# Mutating a minibinder against thioredoxin

Thioredoxin is a small redox protein that reduces disulfide bonds in other proteins.

Target sequence: MSDHIKTVTDASFEQDVINSSKPVLVDFWAEWCGPCRALTPILEEVAATHSKDMTFAKINIDENPQAPAKFGVMSIPTLILFKNGQVEAVKMGLLSKSQLSAFVESNL

The site consists of target loop residues W32, I61, D62, G72, V73, M74, S75 and I76, together with P65, P68 and A69 in a helical stretch. The binder is a helical miniprotein of 93 residues.

Starting binder: ESAREVFYRLLRRFVEAARKSPELKEFLERIERGELSDDEAAEELLRLMRKYGGASDRDIEAIRRLIREQNMSAGFLGYLIRTQIREVERERQ

Folding the sequences together gives this model.
Amino acid sequence: MSDHIKTVTDASFEQDVINSSKPVLVDFWAEWCGPCRALTPILEEVAATHSKDMTFAKINIDENPQAPAKFGVMSIPTLILFKNGQVEAVKMGLLSKSQLSAFVESNL
Amino acid sequence: ESAREVFYRLLRRFVEAARKSPELKEFLERIERGELSDDEAAEELLRLMRKYGGASDRDIEAIRRLIREQNMSAGFLGYLIRTQIREVERERQ
């Protein structure tokens, strides 16, 4: 388990994401999704660099179907950046480390 | 009504009509076994929605476009169906 990535659930989403004082990048994923599993080590590397300025979170959509429905997730992996409880940016699909770093850094 | 709202409404109607059918069960099993490409799964879902849910040709075309624009995988389509089945069954208890 990564020290830099928080596990979020439908039950904790309001507290962990919406009410967070820091921006929160949420990775919507599932076990059956190969690209999702490929993104995880990349997310861990970027989170290690940026965890002071942003909370990095993962939510498993099989176990937590309410959040993906609420925020309109229609494919995975999908990253949604939340600031002050509102969707600030969305990125769909597998990203390289440089693409993810650029996405994170442009939204700090 | 957006295309996404149309899709969810018709998906719900389809699931209500087909949730116990052998055809839907087999479709989900084929997705789980990796036997269908993304395009094959999309077209089979649309066929079933027409057959069991009575979706119009206009609605089917809108949903096909949405699936393509969102790059929905076979796995994600299976996920949506399973989620609707659980919601329907929960509401009937």
């Amino acid at each position: 388990m990564s020290d830099h990535i928080k596990t979020v659930t439908d039950a904790s989403f309001e507290q962990d994401v919406i009410n967070s004082s820091k921006p929160v990048l949420v990775d919507f994923w599932a076990e059956w999704c190969g690209p999702c599993r490929a993104l995880t080590p990349i997310l861990e590397e970027v989170a290690a660099t940026h965890s002071k300025d942003m909370t990095f979170a993962k939510i498993n959509i099989d176990e937590n179907p309410q959040a993906p429905a609420k925020f309109g997730v229609m494919s995975i992996p999908t990253l949604i950046l939340f600031k002050n409880g509102q969707v600030e940016a969305v990125k769909m699909g597998l990203l390289s480390k440089s693409q993810l770093s650029a996405f994170v850094e442009s939204n700090l | 009504e957006s295309a996404r709202e149309v899709f969810y409404r018709l998906l719900r109607r389809f699931v209500e009509a087909a949730r116990k059918s052998p055809e839907l069960k087999e479709f989900l099993e084929r997705i789980e076994r990796g036997e269908l490409s993304d395009d094959e799964a999309a077209e089979e879902l649309l066929r079933l929605m027409r057959k069991y849910g009575g979706a119009s040709d206009r609605d089917i075309e809108a949903i096909r476009r949405l699936i393509r624009e969102q790059n929905m995988s076979a796995g994600f389509l299976g996920y949506l169906i399973r989620t609707q089945i659980r919601e329907v069954e929960r509401e009937r208890q």

Nothing here has been assayed: all structures and effects on binding are computed predictions. Each mutant is made from the best design so far, called the reference, and compared with it. Mutations are always in the binder.

## Helix 5 and the surface around target W32

Q: Binder Y79, in helix 5, lies against target W32, I61 and D62 and hydrogen-bonds to the I61 backbone. What is the predicted binding outcome of Y79N?

A: A large reduction, so the reference stays. The mutant cannot be placed reliably on the target. Asparagine can form hydrogen bonds, but it is probably too short and polar to replace the ring's packing.

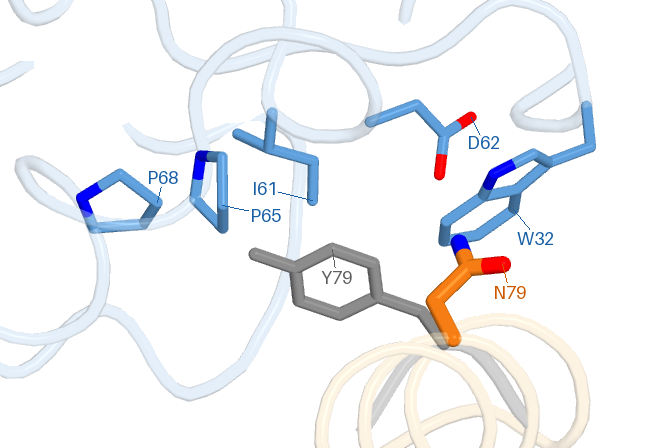
Y79N laid onto the reference pose, with the old side chain gray, the new one orange, and target W32, I61, D62, P65 and P68 blue. Dashes in these pictures mark polar contacts in a single prediction; the discussion ignores those that don't recur across predictions.

Q: Binder G75, also in helix 5, only grazes target W32. Is the G75E mutant predicted to be the better binder?

A: Yes, it is predicted better, and G75E enters the reference. E75 rests against W32. Its methylene groups probably give the indole ring a surface that glycine lacks, and replacing a flexible glycine may also steady the helix.

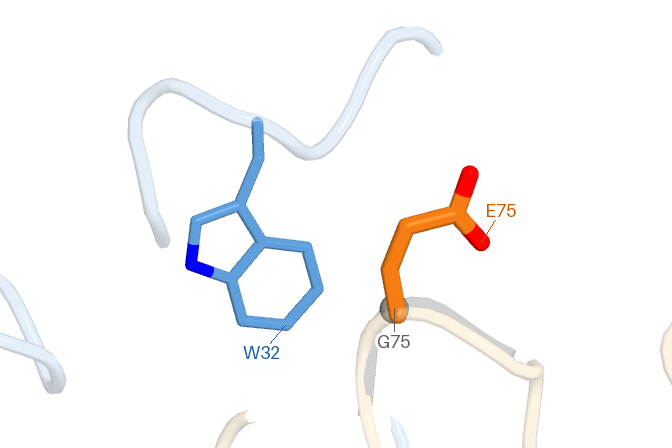
G75E beside target W32.

Q: How would binding shift if the binder took on Y79M, replacing the tyrosine that meets target W32, I61 and D62?

A: It is predicted to weaken, and Y79 stays. The binder adopts a different pose, with M79 against target I61, P68, V73, M74 and S75. Methionine is hydrophobic but lacks the ring and hydroxyl, which suggests that these help set the binder's orientation.

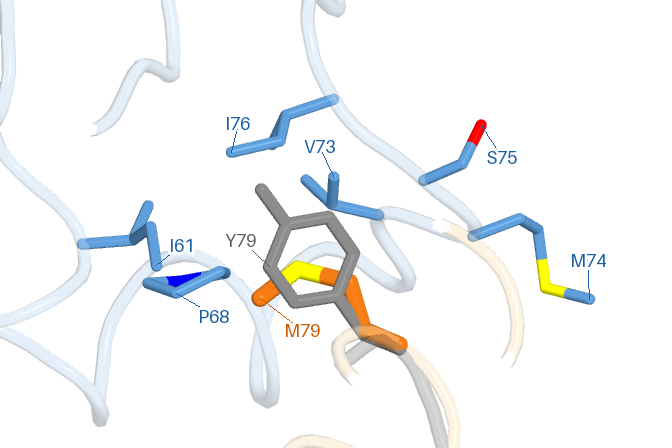
Y79M with the old binder laid onto the new pose, showing target I61, P68, V73, M74, S75 and I76.

Q: Binder F76, in helix 5, nestles among target W32, I61, M74, S75 and I76. If we swap in F76Y, does the binder hold on any differently?

A: Yes, it is predicted to lose much of its hold, and F76 stays. No dependable pose emerges. The only addition is a hydroxyl, so this largely nonpolar pocket probably has no room or hydrogen-bond partner for it.

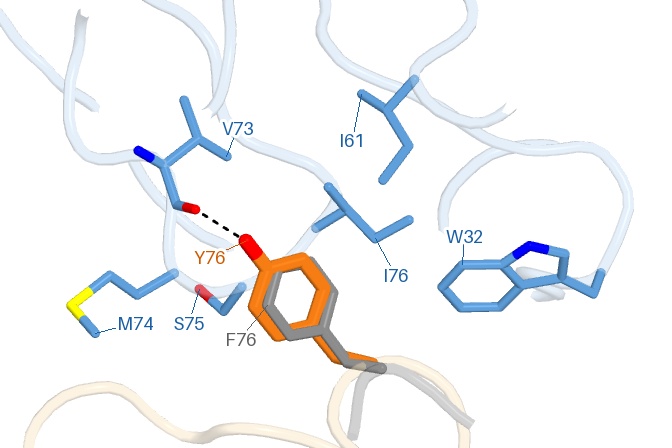
F76Y among target W32, I61, V73, M74, S75 and I76.

## Helices 1 and 5 across the site

Q: Binder R4, in helix 1, lies against target G72 and M74, while loop residue R19 makes no lasting target contact. What is the predicted binding outcome of R4M with R19E?

A: A large reduction, with no clear placement on the target, so neither is kept. Losing R4 is the more direct explanation, but the charge reversal at position 19 could also matter.

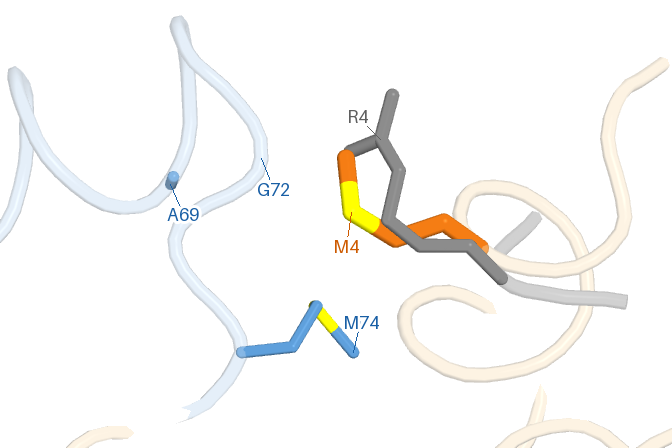
R4M near target A69, G72 and M74.

Q: Binder E75 rests on target W32. Is the E75P mutant predicted to be the better binder?

A: No, it is predicted far worse, and E75 stays. The bound arrangement becomes uncertain. Proline restricts the backbone and has no amide hydrogen, so it may distort helix 5 right beside binder F76.

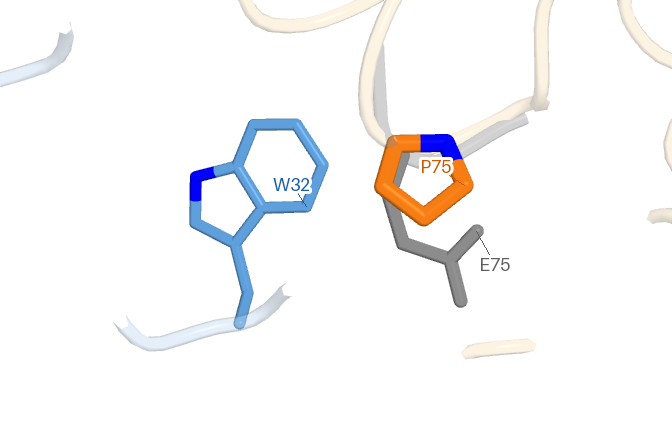
E75P beside target W32.

Q: Binder R4 touches target G72 and M74, and binder T83, in helix 5, touches target P65. How would binding shift with R4M and T83R together?

A: It is predicted to weaken greatly, without a reliable pose, and both are dropped. Suspicion falls on R4M, which is shared with the earlier pair but isolated in neither. A long arginine might also crowd P65.

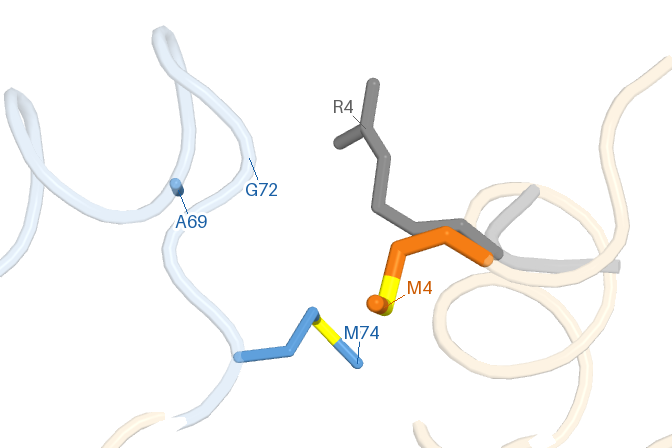
R4M laid onto the reference pose, near target A69, G72 and M74.

## Around target M74 and S75

Q: Binder F7, in helix 1, presses against target M74. If we swap in F7L, does the binder hold on any differently?

A: Yes, it is predicted to hold on better, and F7L joins the reference. L7 only brushes M74, so the contacts do not explain the gain. Perhaps the smaller side chain lets its neighbors settle more comfortably.

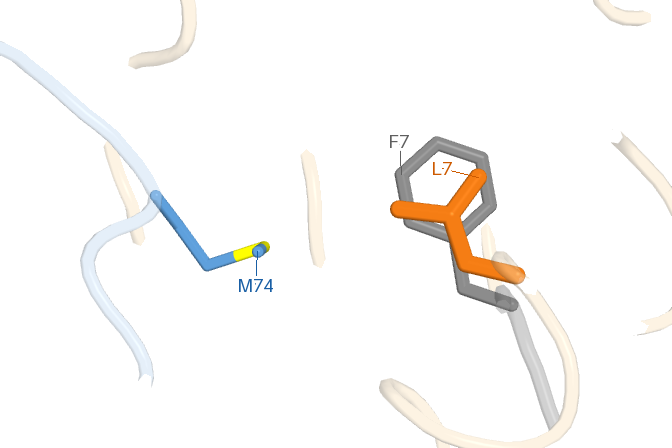
F7L beside target M74.

Q: Binder Q70, in helix 4, touches target M74 and hydrogen-bonds through its own backbone to target S75, which binder loop residue N71 just skims. What is the predicted binding outcome of Q70N with N71G?

A: An improvement, and both are carried forward. N70 and G71 make the same contacts as their predecessors. Glycine may ease the turn between helices, or the shorter asparagine may fit better, but neither mutation can be credited alone.

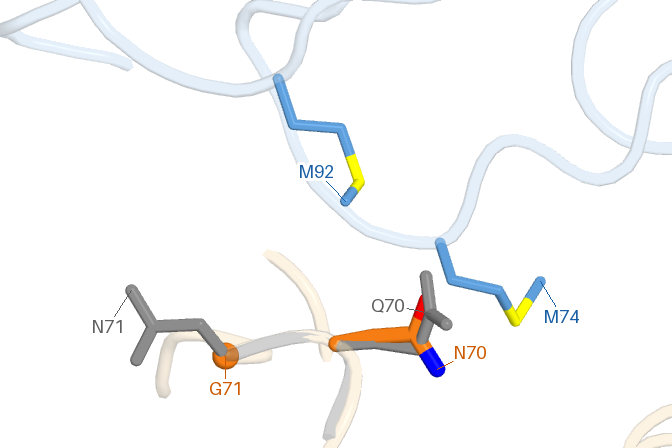
Q70N and N71G with target M74 and M92.

## Helix 5, from target W32 to D62

Q: In the updated reference, binder F76 still sits among target W32, I61, M74, S75 and I76. Is the F76Y mutant predicted to be the better binder here?

A: No, it is again predicted far worse and is set aside. It still finds no trustworthy pose. The repeat suggests that the pocket itself disfavors the hydroxyl, despite the changes nearby.

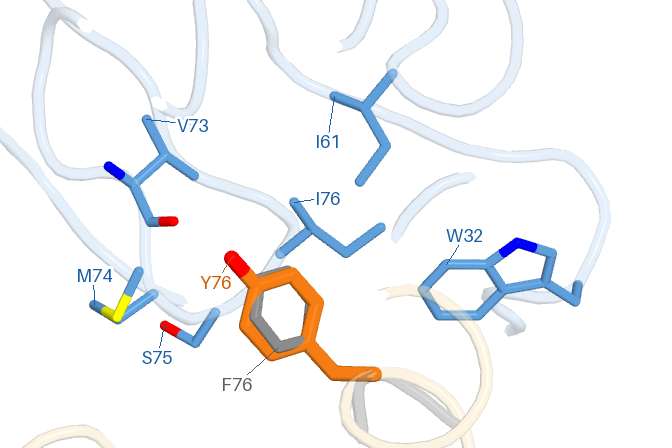
F76Y laid onto the reference pose, among target W32, I61, V73, M74, S75 and I76.

Q: Binder E75 leans on target W32. How would binding shift if the binder took on E75L?

A: It is predicted to stay about the same, so E75 remains. L75 also lies against W32, although the backbone hydrogen bond from binder N70 to target S75 is lost. Position 75 seems to need a helix-friendly side chain that reaches the ring more than it needs a charge.

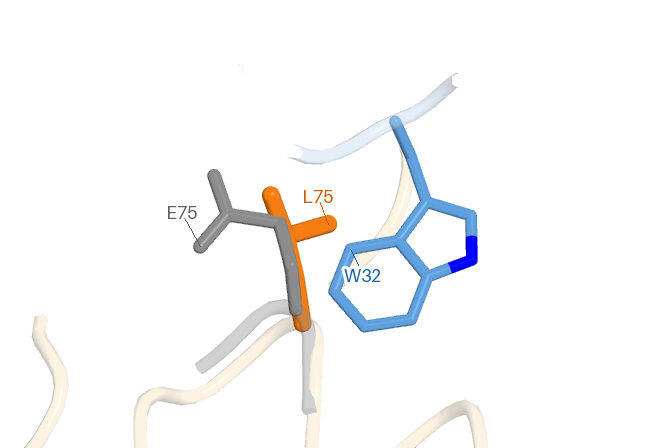
E75L beside target W32.

Q: Binder R82, in helix 5, forms a salt bridge with target D62. If we swap in R82P, does the binder hold on any differently?

A: Yes, its predicted hold is far weaker, and R82 stays. P82 makes no stable target contact. Helix 1 contacts change too: R4 hydrogen-bonds to the target G72 backbone, L7 settles against target M74, and Y8 moves from M74 to target A69. The lost salt bridge and a proline-distorted helix may both contribute.

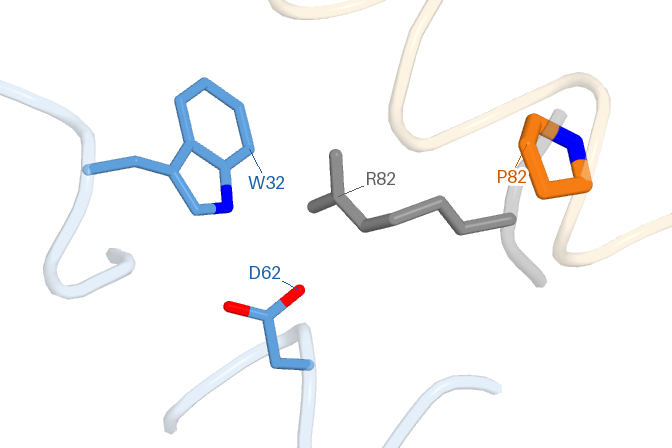
R82P with target W32 and D62.

## The target's M74 and D62 loops

Q: Binder loop residue M72 touches target M74, and binder R86, in helix 5, hydrogen-bonds to the target D62 backbone. What is the predicted binding outcome of M72W with R86H?

A: A large reduction, and the reference is unchanged. The complex is poorly defined. Tryptophan may be too bulky beside M74, or histidine too short to reach D62, and this mutant cannot separate the two.

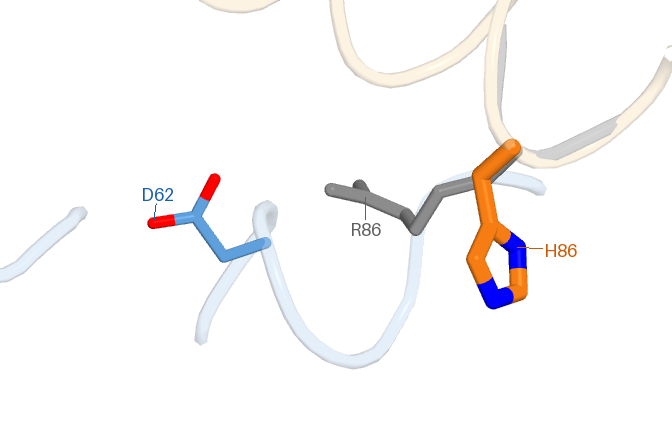
R86H laid onto the reference pose, beside target D62.

Q: Binder R4 lies along target G72 and M74. Is the R4F mutant predicted to be the better binder?

A: No, it is predicted far worse, with no convincing placement, and R4 stays. Here position 4 changes alone. In line with both R4M mutants, the spot may need arginine's pairing of a flexible stalk and a charged tip, which a purely hydrophobic side chain cannot supply.

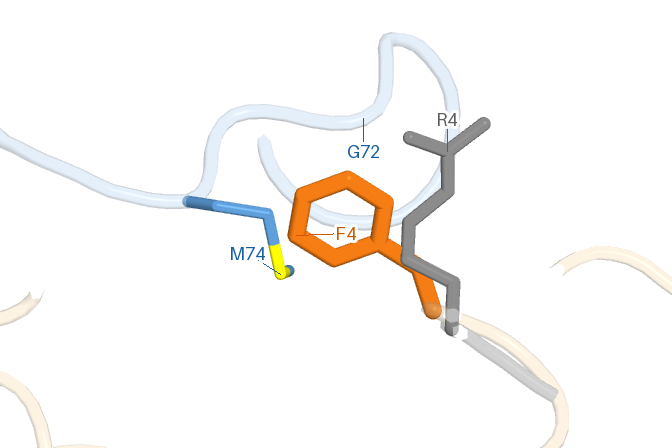
R4F laid onto the reference pose, near target G72 and M74.

Q: Binder N70 touches target M74 and makes a backbone hydrogen bond to target S75, while binder F76 contacts target W32, I61, M74, S75 and I76. How would binding shift with N70M and F76L?

A: It is expected to weaken sharply, so neither is kept. The binder's position is unresolved. Leucine may underfill a pocket suited to a flat ring, though N70M could share the blame.

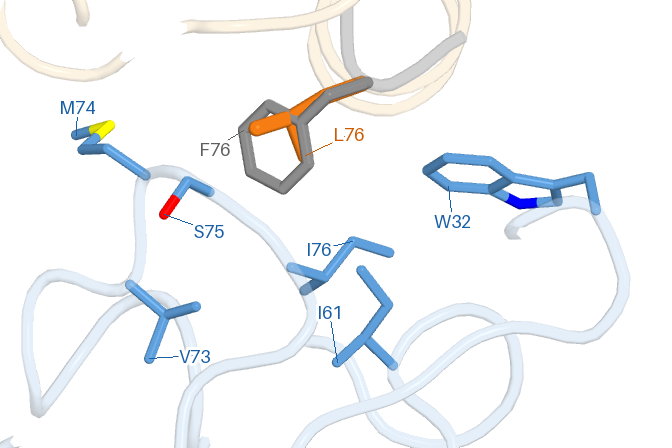
F76L among target W32, I61, V73, M74, S75 and I76.

Q: Binder N70 meets target M74 and S75, and binder Y79 meets target W32, I61 and D62. If we swap in N70M with Y79D, does the binder hold on any differently?

A: Yes, it is predicted to lose much of its hold, and the reference stands. No settled pose appears. Y79D removes the ring and would put a negative charge near D62, a plausible cause, but the effect of N70M alone is unknown.

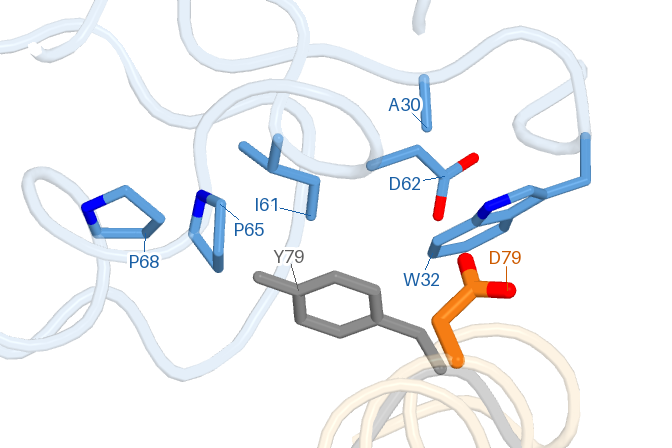
Y79D laid onto the reference pose, with target A30, W32, I61, D62, P65 and P68.

## The whole interface

The best design of the series carries F7L, Q70N, N71G and G75E. It is predicted to bind far better than the start, with a confidently modelled interface.

Final binder: ESAREVLYRLLRRFVEAARKSPELKEFLERIERGELSDDEAAEELLRLMRKYGGASDRDIEAIRRLIRENGMSAEFLGYLIRTQIREVERERQ

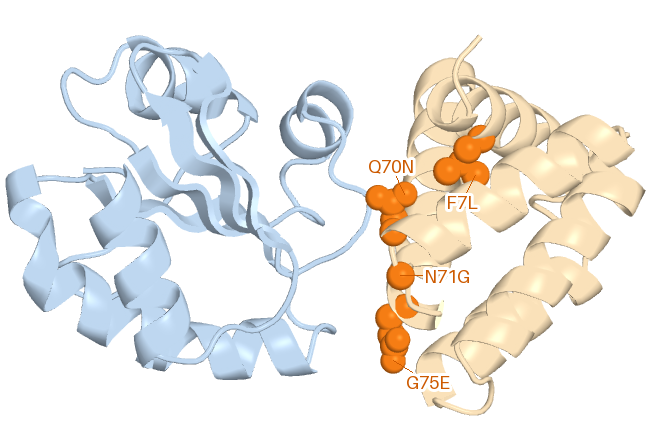
The final complex, with the target pale blue, the binder pale orange, and side chains that differ from the start as orange spheres.

The predictions favor an aromatic center on binder helix 5. Position 76 prefers phenylalanine in the pocket by target W32, I61 and I76, and position 79 prefers tyrosine, which both packs and hydrogen-bonds to the I61 backbone. At position 75, glutamate and leucine serve comparably against W32. Farther along, binder R82 and R86 engage the side chain and backbone of target D62, and binder T83 meets target P65.

Around target M74, the favored binder presents R4, Y8, N70 and M72, with leucine preferred to phenylalanine at position 7 and N70 paired with G71. The preferences at positions 70, 71, 72, 83 and 86 rest only on combined mutations, and Y8 is never varied.

The predictions argue against a hydroxyl on the ring at 76, loss of the tyrosine at 79, a hydrophobic replacement for R4, and proline at 75 or 82.